# Designing a minibinder against mannose-6-phosphate isomerase

Our target was a mannose-6-phosphate isomerase of the cupin superfamily, from Alphaproteobacteria.

Target sequence: MPVEAISLVAKHALFDDVWAPKRVAKLDNYEVKLAKGTGSFDWHAHLDADELFLVTRGNLRIEIEEQLPVILGPGELCVIPKGVRHRPVCLTDEVHLMLLEKAGIVNTGDNPDSDLTQTIEDL

Starting binder sequence: SEAARKRAQGRKLNREFIESLKRAIRAFRRRLRAARPGSRRARELKRLIRIGFQLIANARADIRRLA

A model of the two together, with the target as the first chain:
Amino acid sequence: MPVEAISLVAKHALFDDVWAPKRVAKLDNYEVKLAKGTGSFDWHAHLDADELFLVTRGNLRIEIEEQLPVILGPGELCVIPKGVRHRPVCLTDEVHLMLLEKAGIVNTGDNPDSDLTQTIEDL
Amino acid sequence: SEAARKRAQGRKLNREFIESLKRAIRAFRRRLRAARPGSRRARELKRLIRIGFQLIANARADIRRLA
């Protein structure tokens, strides 16, 4: 399989869904996903997987249970450890995100909408 | 109007943010009570509590601005 560059800007241009991650690459047992956000997501945790958030556009506040929030602008990232409850809140009208997390992990822990989660769309 | 809906949503998000900050401050206070007085950990926890209250004050001001 040829090695090709992936443009995050070009991939983000392919969809308008919010809070609906799209897979753009794999790295070992991890998946690189892109998402768009507006407003806020719900409080949740992934019991068995860390989650990396990288902001490519806009400003995101990640509220973290029992901790001070983290604010991410373009080019900034943080890692939410497994089991840590958090809530992403967009501080701009729209936020573009890159996510990194394990593939195929049954990590439906306390996410009430995830027990019937469909396969992540490949871009 | 859409502007009024956005202001109401902003106020709601700030109120929820304030409640999460209060929970964080309570956790910091519990940890501070268990820390050795004067330790680096105790000083850092006091700093986090001060930041938490400052963020609450900022969020309250934002709610008034969005009224």

Every structure and outcome here came from computation, and none from experiment.

## 1. G10K

We begin in the binder's first helix, with G10K. This form was predicted to grip the target more tightly, and it became the working design. Neither the glycine nor the lysine kept up any contact with the target, so the contacts don't explain the gain. Lysine suits a helix better than glycine does, and may have steadied the fold.

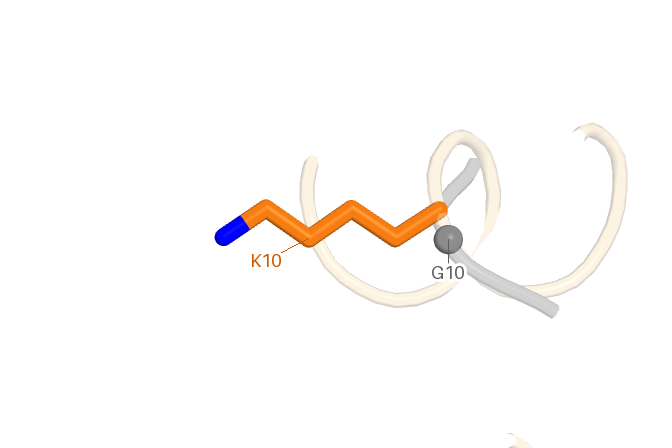
The G10K change, old side chain gray and new one orange; target residues, blue when shown, are too distant to be drawn. In every panel, a dashed line is a polar contact in that particular model; some don't hold up in repeat predictions, and the text doesn't count them.

## 2. L48R and G52A

Within the binder's second helix, L48R and G52A together left predicted affinity about where it was. Arg48 lay against the target's Leu68, as the leucine had, and position 52 only grazed that residue before and after. Arginine's long carbon stem may have stood in for leucine. Neither change was kept.

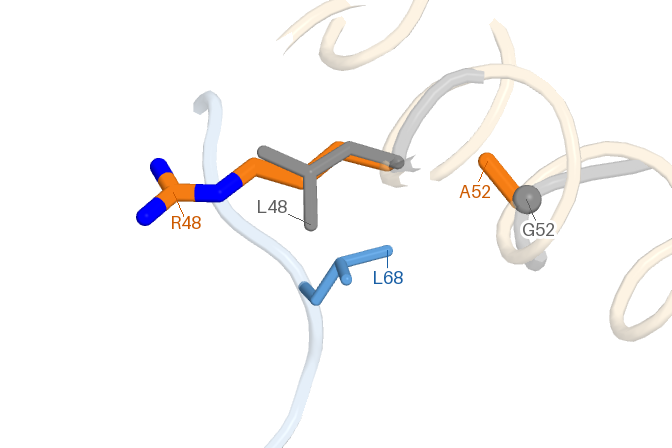
The L48R and G52A changes, with target Leu68.

## 3. A24V and L48K

The candidate pairing A24V in the first helix with L48K in the second came back with higher predicted affinity, and both changes were carried forward. Their partners stayed the same: the target's Glu66 and Gln67 for Val24, and its Leu68 for Lys48. Valine's extra bulk may have filled the space better, but we can't assign the gain to either change alone.

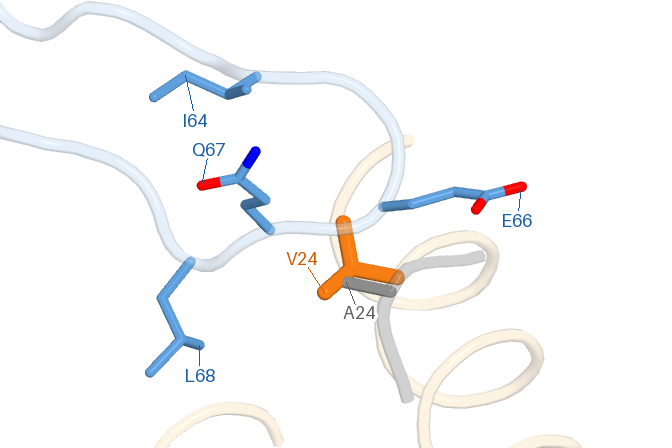
The A24V change, with target Ile64, Glu66, Gln67 and Leu68.

## 4. E16Y and F17D

The variant with E16Y and F17D, neighbours in the first helix, showed greatly reduced binding in the model and was dropped. Glu16 had formed a salt bridge with the target's Arg87, while Phe17 had rested on its Arg61, Glu63 and Pro69. The variant could not be placed reliably on the target. Losing the charge pair, losing the ring, or bringing an acid near Glu63 could each have contributed.

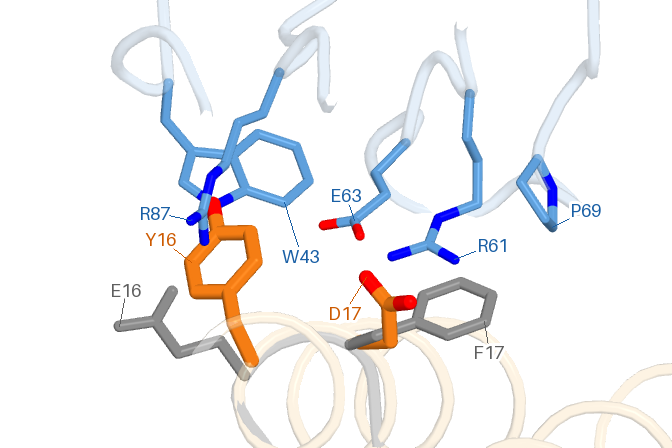
The E16Y and F17D changes laid onto the working design's pose, with target Trp43, Arg61, Glu63, Pro69 and Arg87.

## 5. S20N

The S20N form, altered a turn further along that helix, was predicted to hold the target about as tightly, and was not kept. Asparagine, like serine, sat against the target's Trp43. Elsewhere, binder Leu13 picked up target Ser40, while binder Lys6 lost a salt bridge that the working design made with target Asp93. Those shifts may have offset each other.

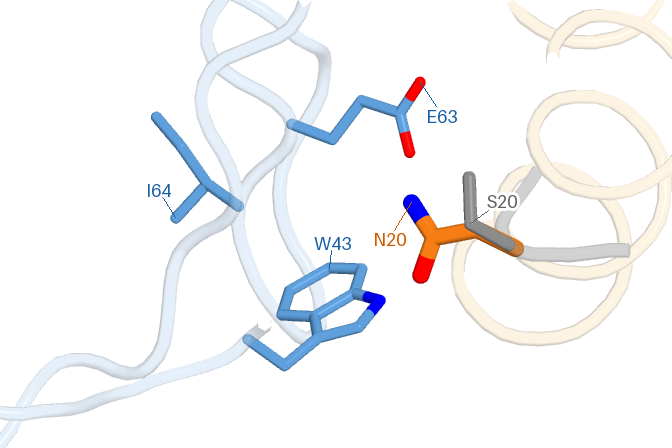
The S20N change, with target Trp43, Glu63 and Ile64.

## 6. F17W

Within the first helix, F17W sharply decreased the binder's predicted affinity and was discarded. Phenylalanine had fitted against the target's Arg61, Glu63 and Pro69; with tryptophan, no dependable bound arrangement emerged. So being aromatic was apparently not enough here, and the larger double ring may simply have lacked room.

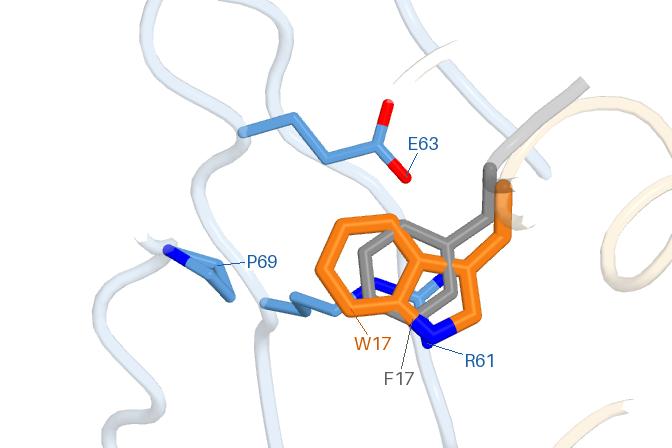
The F17W change, with target Arg61, Glu63 and Pro69.

## 7. S20Y

With S20Y, predicted affinity went up, and this candidate became the working design. Serine had reached only the target's Trp43. Tyrosine kept that contact, extended across Glu63, Ile64 and Pro69, and hydrogen-bonded to the target backbone at Ile64 and Gln67. Binder Leu13 also settled against target Val89.

Think about what tyrosine offers: a broad, flat ring with a hydroxyl at its far end. The ring probably covered this patch while holding the hydroxyl within reach of the backbone.

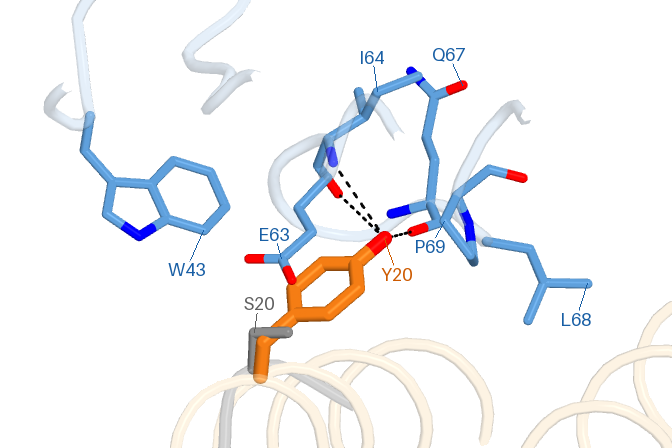
The S20Y change, with target Trp43, Glu63, Ile64, Gln67, Leu68 and Pro69.

## 8. Y20T and R31N

The variant with Y20T and R31N, both in the first helix, showed weaker predicted binding and was set aside. Thr20 retained only the target's Trp43, giving up the backbone hydrogen bonds, and binder Leu13 left target Val89. Arg31 had merely brushed target Glu66 in the working design, and Asn31 made no lasting contact. The larger loss of contact was at position 20, though this pair didn't separate the effects.

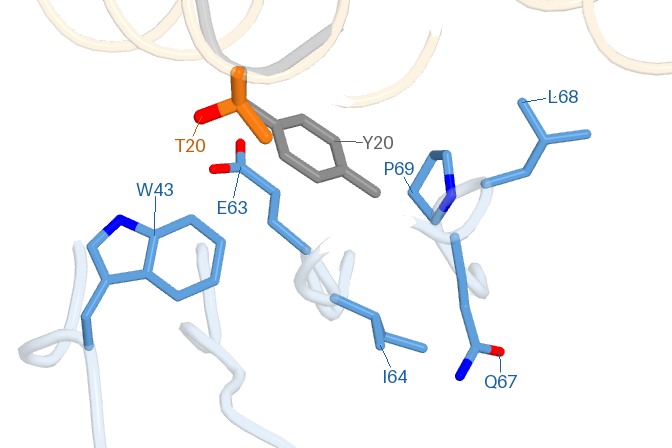
The Y20T change, with target Trp43, Glu63, Ile64, Gln67, Leu68 and Pro69.

## 9. Y20I

The Y20I form was predicted to grip the target far less tightly, so Tyr20 stayed. Isoleucine touched only the target's Trp43, and binder Leu13 again lost target Val89. Here we have a single change, and it suggests that hydrophobic bulk could not replace tyrosine's reach and hydroxyl. The contacts don't tell us why this candidate fell further than the one carrying threonine.

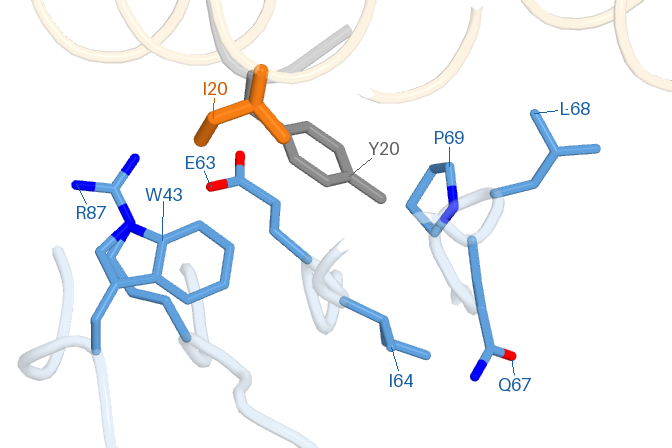
The Y20I change, with target Trp43, Glu63, Ile64, Gln67, Leu68, Pro69 and Arg87.

## 10. S39G

In the loop between the binder's helices, S39G did not appreciably alter predicted affinity and was not adopted. Neither serine nor glycine had a stable contact with the target, and loops often accommodate glycine's flexibility.

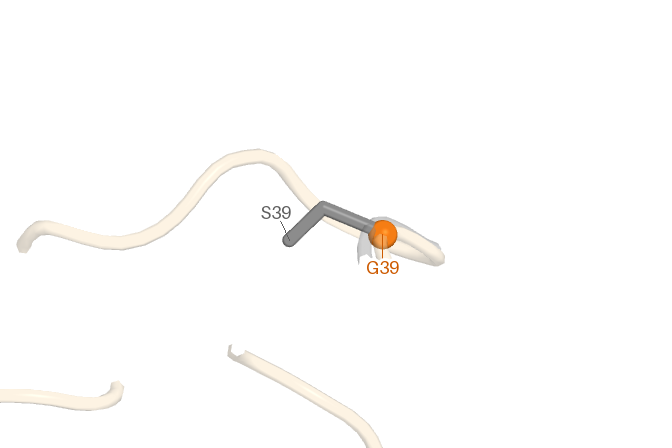
The S39G change, with no target residue near enough to draw.

## 11. K22Q

For K22Q, in the first helix, the affinity prediction came back essentially flat, and the lysine stayed. Neither side chain engaged the target consistently, so removing the positive charge presumably cost the interface little.

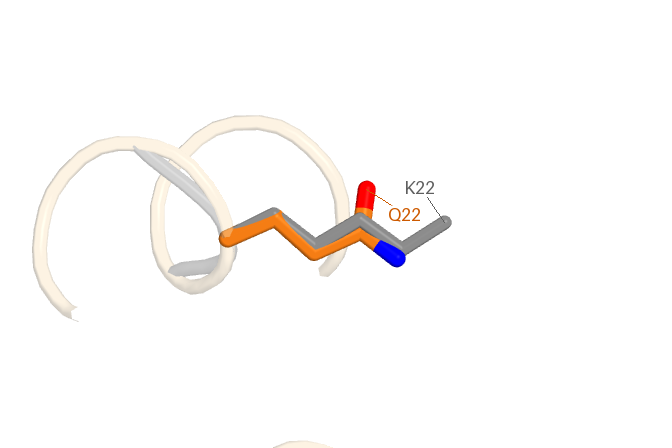
The K22Q change, with no target residue in drawing range.

## 12. F17Q

The F17Q variant showed reduced binding in the prediction and was rejected. Glutamine lay against the target's Arg61 and added a hydrogen bond to it, but gave up phenylalanine's contacts with Glu63 and Pro69. Notice the trade: a new polar bond apparently could not repay the loss of a well-fitted ring lying across proline and the carbon stems of charged side chains.

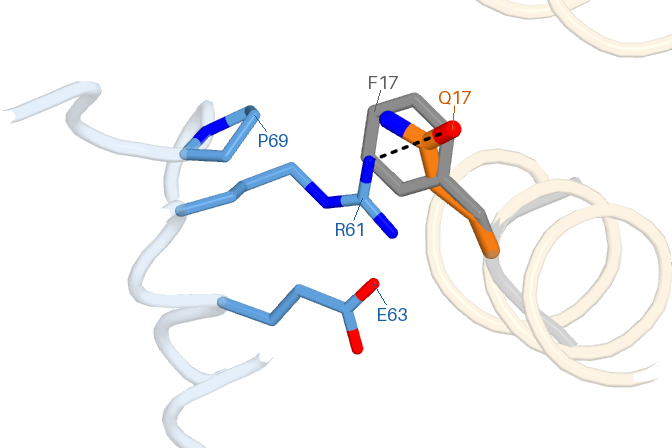
The F17Q change, with target Arg61, Glu63 and Pro69.

## 13. I51Y

The I51Y form, changed in the second helix, was expected to grip about as tightly as the working design, which kept its isoleucine. Both side chains leaned on the target's Leu68. There seemed to be room for the ring, but it found no new partner.

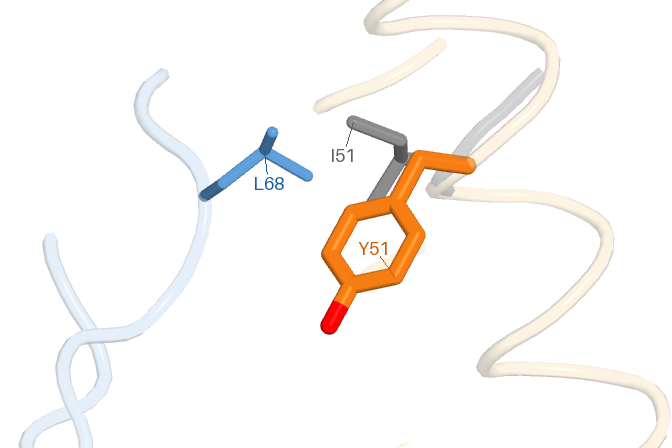
The I51Y change, with target Leu68.

## 14. Q9H and Y20V

Within the first helix, Q9H and Y20V together decreased predicted affinity, and neither was kept. Position 9 only skimmed the target's Gly39 either way. Val20 held on to target Trp43 and Glu63 but lost Ile64, Pro69 and the backbone hydrogen bonds, while binder Leu13 came off target Val89. That was consistent with a need for tyrosine's reach, although a contribution from His9 can't be excluded.

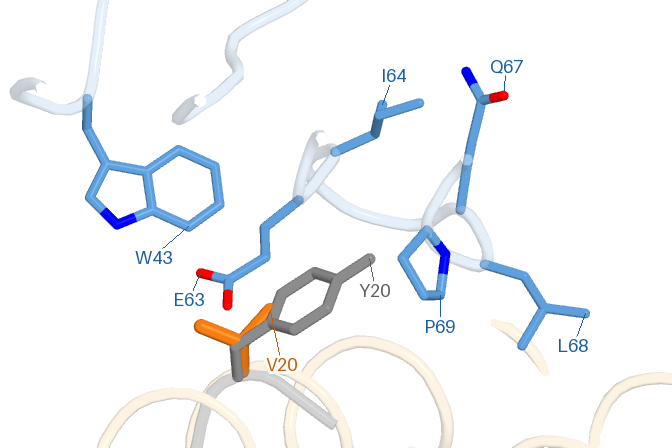
The Y20V change, with target Trp43, Glu63, Ile64, Gln67, Leu68 and Pro69.

## 15. L13Y and Y20I

With L13Y and Y20I, also in the first helix, computed affinity fell steeply, and the pair was dropped. Leu13 had touched the target's Gly39 and Val89. Tyr13 kept Gly39, exchanged Val89 for Ser40, and hydrogen-bonded to that serine's backbone. Ile20 again reached only target Trp43. Y20I alone had already brought a large predicted loss, and the new contacts at position 13 did not rescue it.

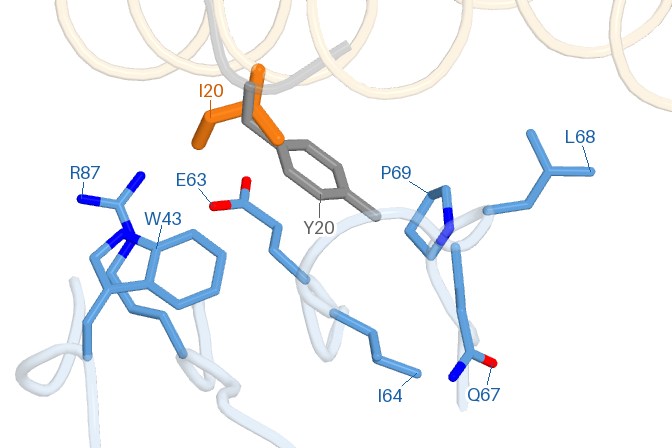
The Y20I change, with target Trp43, Glu63, Ile64, Gln67, Leu68, Pro69 and Arg87.

## 16. Y20A and A27L

The variant combining Y20A and A27L showed much weaker modelled binding and was discarded. Ala20 maintained none of tyrosine's contacts, while Leu27, further along the helix, met the target's Glu66 as alanine had. The losses spread along the binder: Lys6 parted from target Asp93, Phe28 from target Gln67, and Leu13 traded target Val89 for Ser40. The helix may have sat differently, through either change or both.

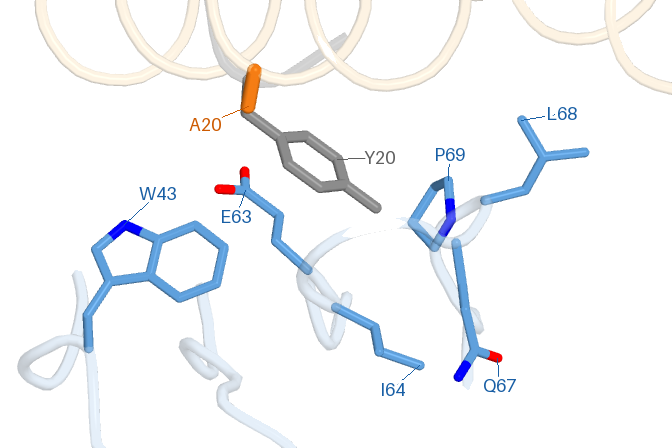
The Y20A change, with target Trp43, Glu63, Ile64, Gln67, Leu68 and Pro69.

## 17. R30N

The R30N form, altered late in the first helix, was predicted to hold on about as firmly, and was not carried forward. Arg30 had made a salt bridge with the target's Glu66, whereas asparagine found no steady partner. Charge pairs open to water often contribute little net energy, which may have been true here.

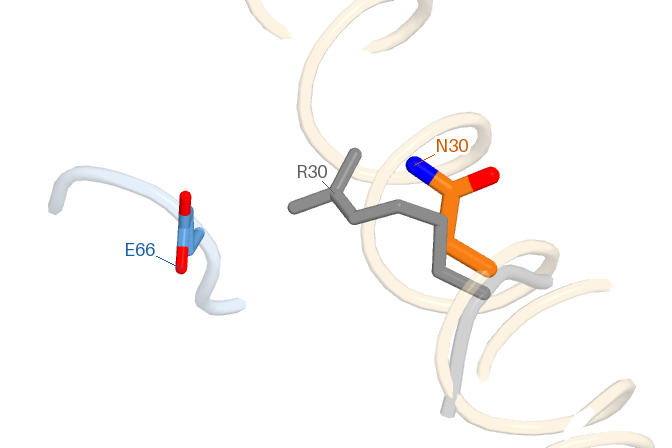
The R30N change, with target Glu66.

## 18. R40P

At the start of the binder's second helix, R40P made little difference to predicted affinity, and the arginine stayed. Neither residue was in sustained contact with the target. Proline disrupts the middle of a helix but is often tolerated in its first turn, which could explain the result.

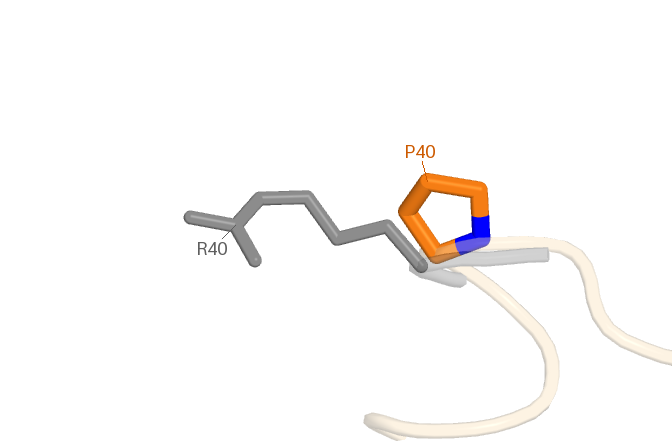
The R40P change, with no target residue close enough to show.

## 19. G52A

For G52A on its own, predicted affinity stayed roughly level, and the change was not kept. Alanine, like glycine, only grazed the target's Leu68 from the second helix. An added methyl group apparently did little to close the gap.

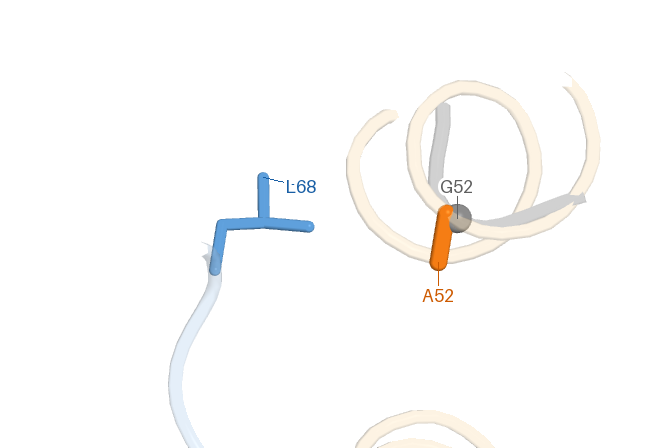
The G52A change, with target Leu68.

## What this target wants from a binder

The best design overall was candidate 7, carrying G10K, S20Y, A24V and L48K. Its interface was modelled with confidence, and it was predicted to bind far better than the starting binder.

Final sequence: SEAARKRAQKRKLNREFIEYLKRVIRAFRRRLRAARPGSRRARELKRKIRIGFQLIANARADIRRLA

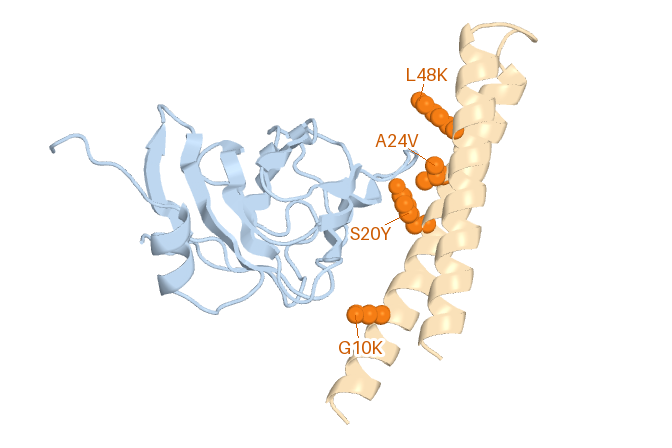
The final complex, target pale blue and binder pale orange, with the side chains changed by G10K, S20Y, A24V and L48K as orange spheres.

So what should we take away? Above all, the predictions favored two aromatic residues on the binder's first helix. Position 17 did best with phenylalanine, against the target's Arg61, Glu63 and Pro69. Position 20 did best with tyrosine, covering the target's Trp43, Glu63, Ile64 and Pro69 and bonding to its backbone at Ile64 and Gln67.

Around them, the favored design set nonpolar Leu13 against target Gly39 and Val89, and Val24, Ala27, Phe28, Ile51 and Leu55 along the target's stretch from Glu66 to Pro69. Lys48 also met that stretch, and was favored jointly with Val24. Binder Lys6, Glu16 and Arg30 paired with target Asp93, Arg87 and Glu66, respectively, though the last bridge appeared dispensable and the others were never tested alone. Away from the contacts, lysine was preferred to glycine at binder position 10.

The predictions argued against tryptophan or glutamine at 17, against small or beta-branched replacements for Tyr20, and against counting on a new hydrogen bond to make up for the loss of either ring.